Interviewer: A phenylalanine in a target loop stands out at this site, with a histidine and several basic residues nearby. The target is an RlpA-like double-psi beta-barrel domain-containing protein from Flavobacteriia, possibly just one domain of it.

Its sequence is: MKMKKFIYLLPLLVVLFFQKENLKMTPSQEKPKPKITDTIKKKDSIAKPVEKLEMYHKSAHASYYANKFNGRRTASGIRFNNNDMTCAHRKLPFGTKLKITGVKTKKVVYVTVTDRGPFHKNRHIDLTKAAFDKVKPVSYGGHIEVDIEVVKK

The starting design, a 92-residue minibinder, is: MRRLLRGLSPRELRRLFRRLMRRAIRKFRRKLRRWRRRVRRNPRLTPQAPEAQREKDEIYEELGDELDEIQDEFPDVPDEVYDEIIQEIQPE

Here is the predicted structure of the unmutated complex.
Amino acid sequence: MKMKKFIYLLPLLVVLFFQKENLKMTPSQEKPKPKITDTIKKKDSIAKPVEKLEMYHKSAHASYYANKFNGRRTASGIRFNNNDMTCAHRKLPFGTKLKITGVKTKKVVYVTVTDRGPFHKNRHIDLTKAAFDKVKPVSYGGHIEVDIEVVKK
Amino acid sequence: MRRLLRGLSPRELRRLFRRLMRRAIRKFRRKLRRWRRRVRRNPRLTPQAPEAQREKDEIYEELGDELDEIQDEFPDVPDEVYDEIIQEIQPE
Repeated sequence: MKMKKFIYLLPLLVVLFFQKENLKMTPSQEKPKPKITDTIKKKDSIAKPVEKLEMYHKSAHASYYANKFNGRRTASGIRFNNNDMTCAHRKLPFGTKLKITGVKTKKVVYVTVTDRGPFHKNRHIDLTKAAFDKVKPVSYGGHIEVDIEVVKK
Repeated sequence: MRRLLRGLSPRELRRLFRRLMRRAIRKFRRKLRRWRRRVRRNPRLTPQAPEAQREKDEIYEELGDELDEIQDEFPDVPDEVYDEIIQEIQPE
């Protein structure tokens, strides 16, 4: 599986010019020159990201963990942190990578299964707050709908 | 057979539901404690070993199945009562 490459994103910084001529009193080999003259390549060949996805659950009901659970051990034994990109699922193996797409927002987050639950019959996945916030709509009732896809190697 | 349940007030239904749910949770906690002791007492077995994880997953699966059965028997219990009890098992 290949991740999307972002060529030249970091080198596109604006070159800051130090135009203070009184900085040097010696014959200077130093010259303020722009480093931004690197050509921005609009036609760079970017390797297409190829990820293998398997639809697992369309329009699943997702909620999120309360912060009071930070530091507690999950079912996998990993300590819970609401800032991580992880989730609870009743059946998917621990370590499974999931692509989560908010149904209303079409926003995407990737999470790893580290915990068991939710045990509410009408809820299918609990996300960390950080992951939930990346896909949530502006207004929601208590859970949101997400598509759950398993990321295959 | 559901005559007893149909004759109960909403308050009595909620009380019975809470009792059954909490009994299932106590059973789960006992099984999880026994699992932890078994893993601790075996110096060659780690909690992350495949067979130890499989046994732990079975305990969680049994909890889920039992809670599903209880929820199916009490379709008229309000969701906030479910939410109250389920928070005792996992974070939200």

How do they meet?

Designer: Mainly through the binder's third and fourth helices, which surround that phenylalanine, the target's Phe119. All the structures and binding outcomes here come from computer prediction, not measurement.

Interviewer: Explain what P91L, in the binder's tail loop, does to binding.

Designer: It leaves predicted binding about unchanged. Leucine rests against the target's Phe69 as proline does, though the binder moves somewhat. Either nonpolar side chain seems to suit that ring, and proline stays.

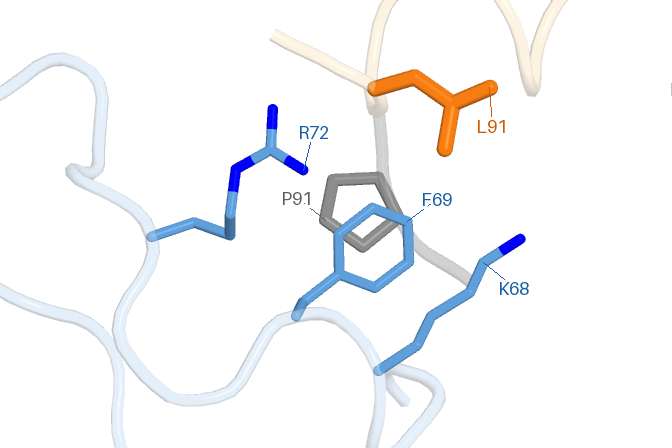
P91L with the target's Lys68, Phe69 and Arg72; in the close-ups, the old side chain is gray, the new one orange and target residues blue. Here and below, any dashes link polar atoms that lie close in one sampled model; only those that persist from model to model count as bonds in the text.

Interviewer: Would you estimate that Q53H, in the third helix, improves, impairs or maintains binding?

Designer: It likely maintains it, by the prediction. Gln53 only grazes the target's Ala75, Ser76 and Phe94, so little is lost when histidine finds no lasting partner. In the adjusted pose, the binder's Asp79 meets the target's His120, with no net benefit.

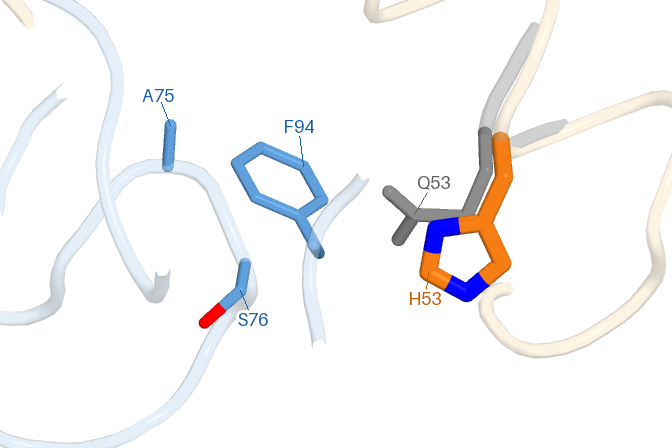
Q53H with the target's Ala75, Ser76 and Phe94.

Interviewer: Does Q90L, in the tail, make this a weaker binder?

Designer: No, computed binding is about the same. Gln90 brushes the target's Phe69 and Asp126, while leucine settles against Phe69 in a different binding arrangement. A nonpolar side chain suits an aromatic neighbor, but the contact brings no advantage here.

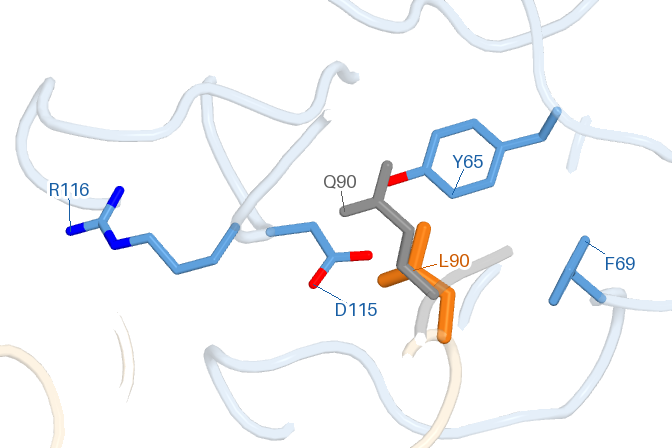
Q90L with the target's Tyr65, Phe69, Asp115 and Arg116.

Interviewer: What does Q71D, in the third helix, do to binding?

Designer: It weakens predicted binding. Gln71 hydrogen-bonds to the target's backbone at Phe119 and Lys121 and lies against Lys121. Aspartate forms a salt bridge with that lysine, but the backbone bonds go and the binder sits differently. The shorter acid lacks glutamine's hydrogen-bond donor, and a charge pair apparently cannot make up for it.

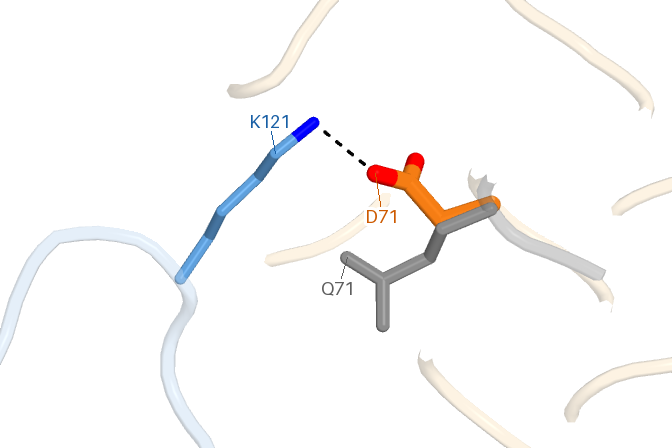
Q71D with the target's Lys121.

Interviewer: Is Q53L, back in the third helix, harmful or helpful?

Designer: Neither, according to the prediction. Like histidine, leucine gives up glutamine's glancing contacts and finds nothing stable. The binder moves, and its Glu92 meets the target's Arg72. Position 53 seems tolerant, and the starting design remains the best design so far.

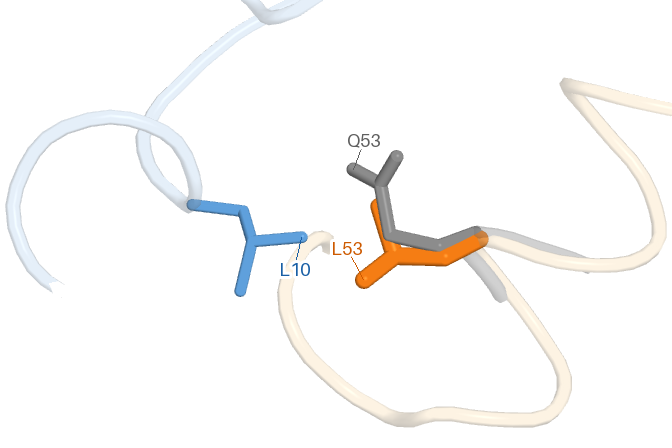
Q53L with the target's Leu10.

Interviewer: Explain the effect of E61R, a charge reversal in the same helix.

Designer: Modelled binding is essentially unchanged. Glu61's salt bridge with the target's Lys91 disappears, and arginine has no regular partner. The binder's Tyr60 also leaves Phe119, while its Asp68 and Asp79 gain contact with the target's Lys121 and His120. The bridge may be dispensable, or those gains may offset it. Glutamate stays.

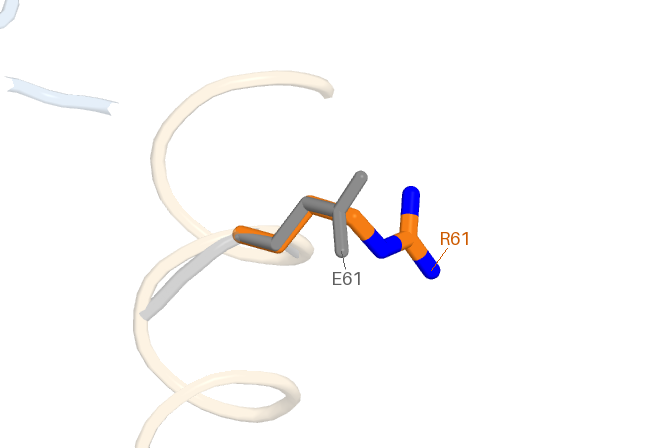
E61R, with no target residue near enough to draw.

Interviewer: What is your estimate for Y60E, next door?

Designer: It likely impairs binding severely, going by the prediction. Tyr60 lies against the target's Ala75, Arg116 and Phe119. With glutamate, no reliable bound arrangement emerges, so its contacts cannot be described. I infer that the broad aromatic surface matters, and that an acid is no substitute even near an arginine.

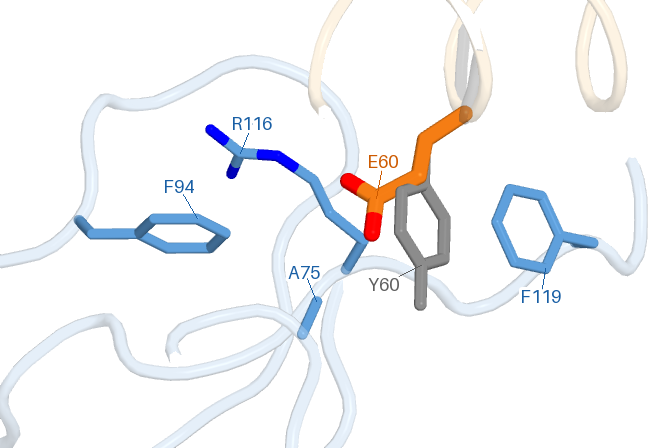
Y60E laid onto the earlier design's pose, with the target's Ala75, Phe94, Arg116 and Phe119.

Interviewer: Does Q90P, in the tail, make the binder weaker?

Designer: No, it is predicted to be stronger. Proline loses glutamine's faint contacts and makes no persistent ones, so its own contacts don't explain the gain. It may restrict the tail's backbone, as glutamine and leucine cannot, and favor the different pose this variant adopts. This becomes the best design so far, and the next variants carry Q90P.

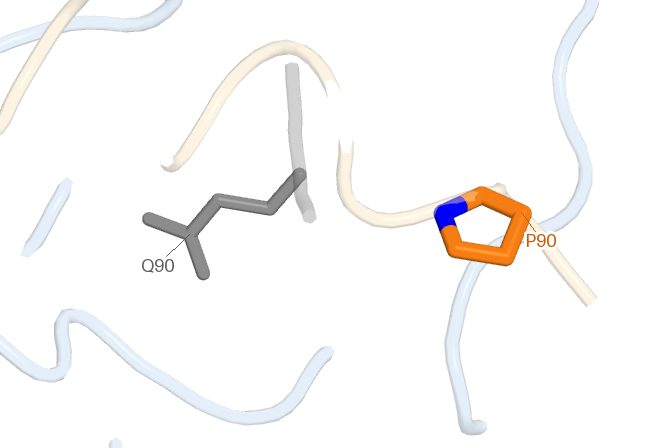
Q90P, with no target residue near enough to draw.

Interviewer: What does D79N, in the fourth helix, do?

Designer: It sharply weakens computed binding. In the best design so far, Asp79 sits against the target's His120, hydrogen-bonds to it and forms a salt bridge with Arg123. Asparagine merely skims His120. The binder's Asp68 and Gln71 also lose contacts, while its Tyr60, Gly64 and Ile89 gain some. Since asparagine is nearly the same size, the negative charge is probably what counts.

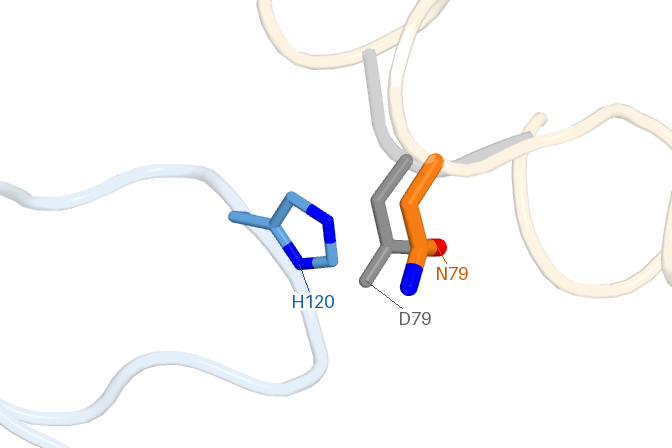
D79N with the target's His120.

Interviewer: Is Q71M, in the third helix, harmful or helpful?

Designer: Very harmful, the prediction suggests. Methionine keeps glutamine's contact with the target's His120 and Lys121, but not its hydrogen bonds to the backbone of Phe119 and Lys121. The binder's Asp79 also loses its close fit with His120. Aspartate and methionine both forfeit those backbone bonds, which points to glutamine's amide as the useful feature.

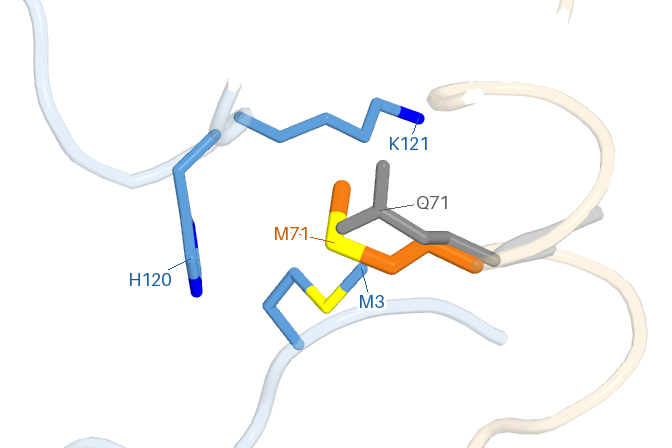
Q71M with the target's Met3, His120 and Lys121.

Interviewer: Explain what E84P, in the fourth helix, does to binding.

Designer: It impairs predicted binding. Neither side chain stays in touch with the target, but proline lacks the backbone hydrogen a helix needs and may distort it. That would fit the binder's Asp79 and Asp68 losing contact with the target's His120 and Lys121, although its Ile89 reaches Phe119.

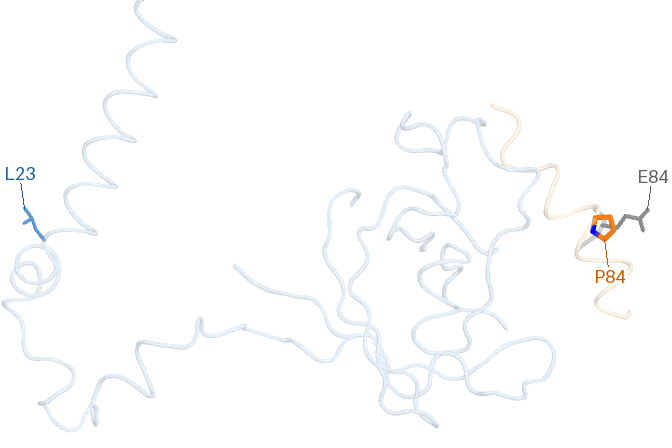
E84P with the target's Leu23.

Interviewer: Does R15F, in the second helix, improve, impair or maintain binding?

Designer: It likely maintains it, as modelled. The binder moves somewhat, but neither arginine nor phenylalanine holds on to the target. Trading charge for a ring seems to matter little there, and arginine stays.

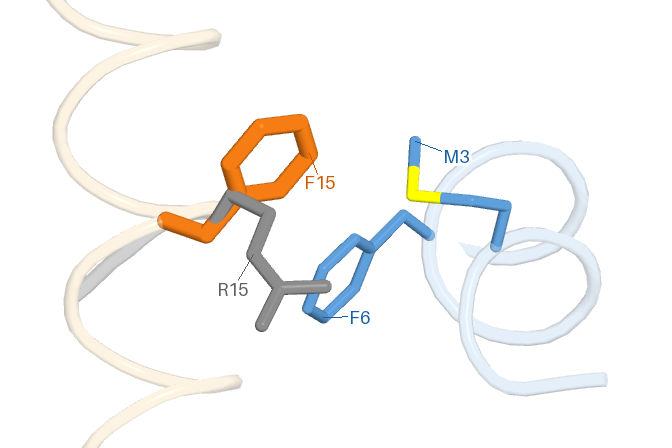
R15F with the target's Met3 and Phe6.

Interviewer: Does the neighboring replacement, L16F, make it a weaker binder?

Designer: Yes, weaker in the prediction. Leu16 has no lasting target contact, whereas phenylalanine meets Met3, Phe6 and Ile7 in the target's greasy N-terminal stretch, and the pose changes. The larger ring may favor a poorer arrangement or crowd the binder's own fold; the contacts don't settle which.

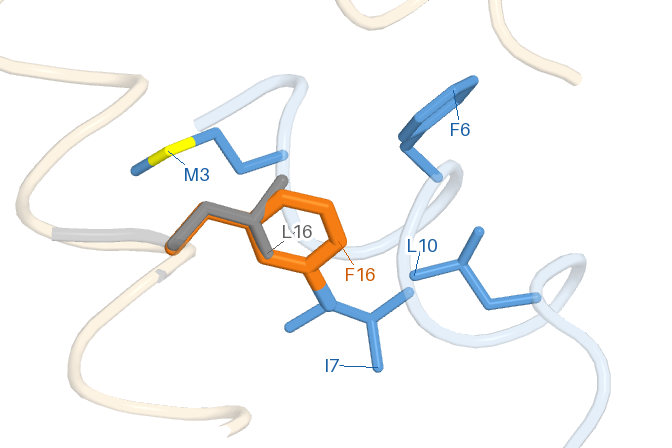
L16F with the target's Met3, Phe6, Ile7 and Leu10.

Interviewer: What does D57Y, in the third helix, do to binding?

Designer: It greatly weakens expected binding. Asp57 forms a salt bridge with the target's Arg116, and tyrosine exchanges that for contact with Phe94. As the binder moves, its Gly64 gains a backbone hydrogen bond to the target's Arg90, but its Gln71 leaves His120. A small acid beside Arg116 appears worth more than a bulky ring.

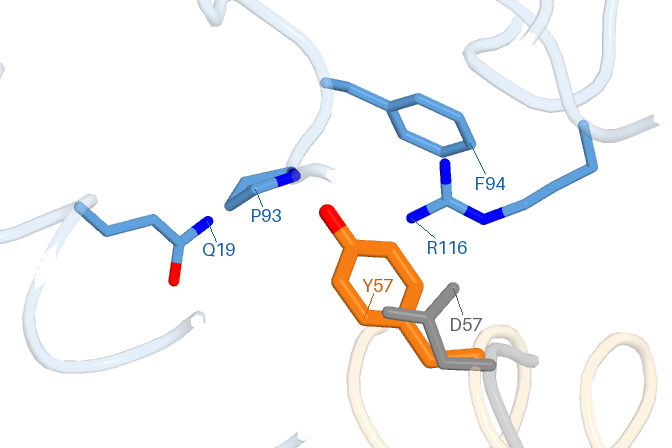
D57Y with the target's Gln19, Pro93, Phe94 and Arg116.

Interviewer: Is E92G, at the binder's last residue, harmful or helpful?

Designer: Helpful, by the prediction. Glu92 only brushes the target's Arg73, Thr74 and Ala75, whereas glycine makes a backbone-to-backbone hydrogen bond with Arg73. Removing the side chain plausibly lets the tail approach that strand. The binder's Ile89 also reaches Phe119 and its Gly64 bonds to the target's Arg90, though its Asp68 loses Lys121. With Q90P and E92G, this is now the best design so far.

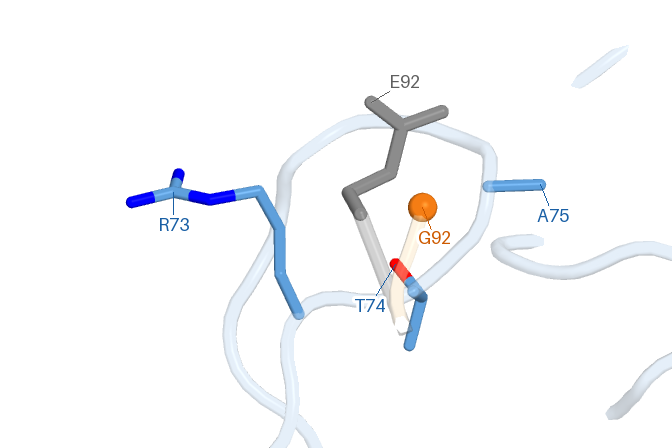
E92G with the target's Arg73, Thr74 and Ala75.

Interviewer: Explain what Q87R, in the fourth helix, does.

Designer: It strongly impairs predicted binding. Gln87 lies against the target's Lys68, hydrogen-bonds to it and makes a backbone hydrogen bond with Arg72. Arginine keeps none of this, perhaps because those basic residues repel it. The binder's Ile89 loses its own bond to Arg72, and its Asp79 loses its close fit with His120 and its bridge to Arg123. New contacts along the third helix don't compensate.

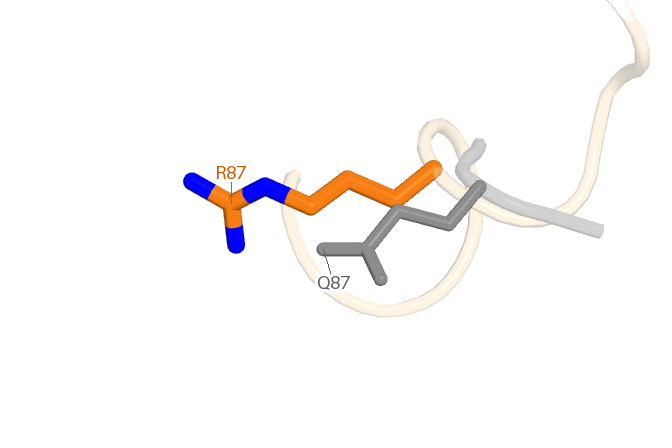
Q87R, with no target residue near enough to draw.

Interviewer: Which design is best overall?

Designer: The one with Q90P and E92G. Its predicted binding is far better than the starting design's, and its interface is modelled with confidence.

Its sequence is: MRRLLRGLSPRELRRLFRRLMRRAIRKFRRKLRRWRRRVRRNPRLTPQAPEAQREKDEIYEELGDELDEIQDEFPDVPDEVYDEIIQEIPPG

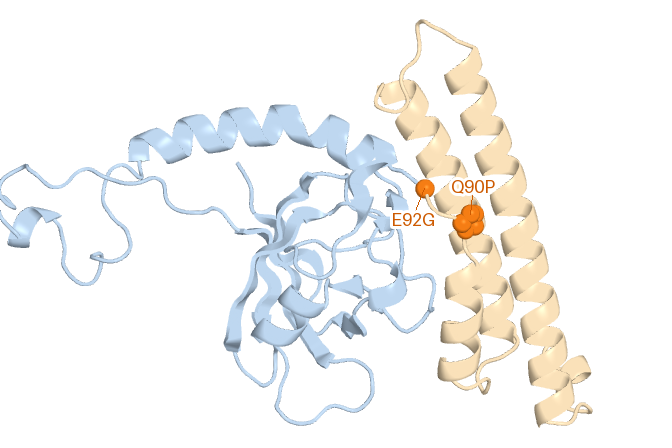
The final complex, with the target pale blue, the binder pale orange and the side chains that differ from the start as orange spheres.

Interviewer: What does this target want from a binder?

Designer: The predictions favor nonpolar cover for the target's Phe119, supplied by the binder's Leu63, Leu67, Tyr82, Ile86 and Ile89, though those positions are untested. They also favor an aromatic side chain at binder position 60, against the target's Ala75 and Arg116.

Around that center, they favor well-placed acids: Asp57 facing the target's Arg116, and Asp79 facing His120 and Arg123. The binder's Asp68, Asp72 and Asp83 form further, untested bridges to Arg90, Lys121 and Arg123. Glutamine is preferred at 71, bonding to the target's loop backbone, and at 87, beside its Lys68. In the tail, proline at 90 and glycine at 92 do best, with the binder's backbone bonding to the target's Arg72 and Arg73.

Binder positions 15, 53, 61 and 91 tolerate the replacements tried. The predictions argue against removing the charge at 57 or 79, an acid at 60, losing the amide at 71, a positive charge at 87, proline in the helix at 84 and a bulky ring at 16. They favor keeping the polar anchors over trading them for extra nonpolar contact.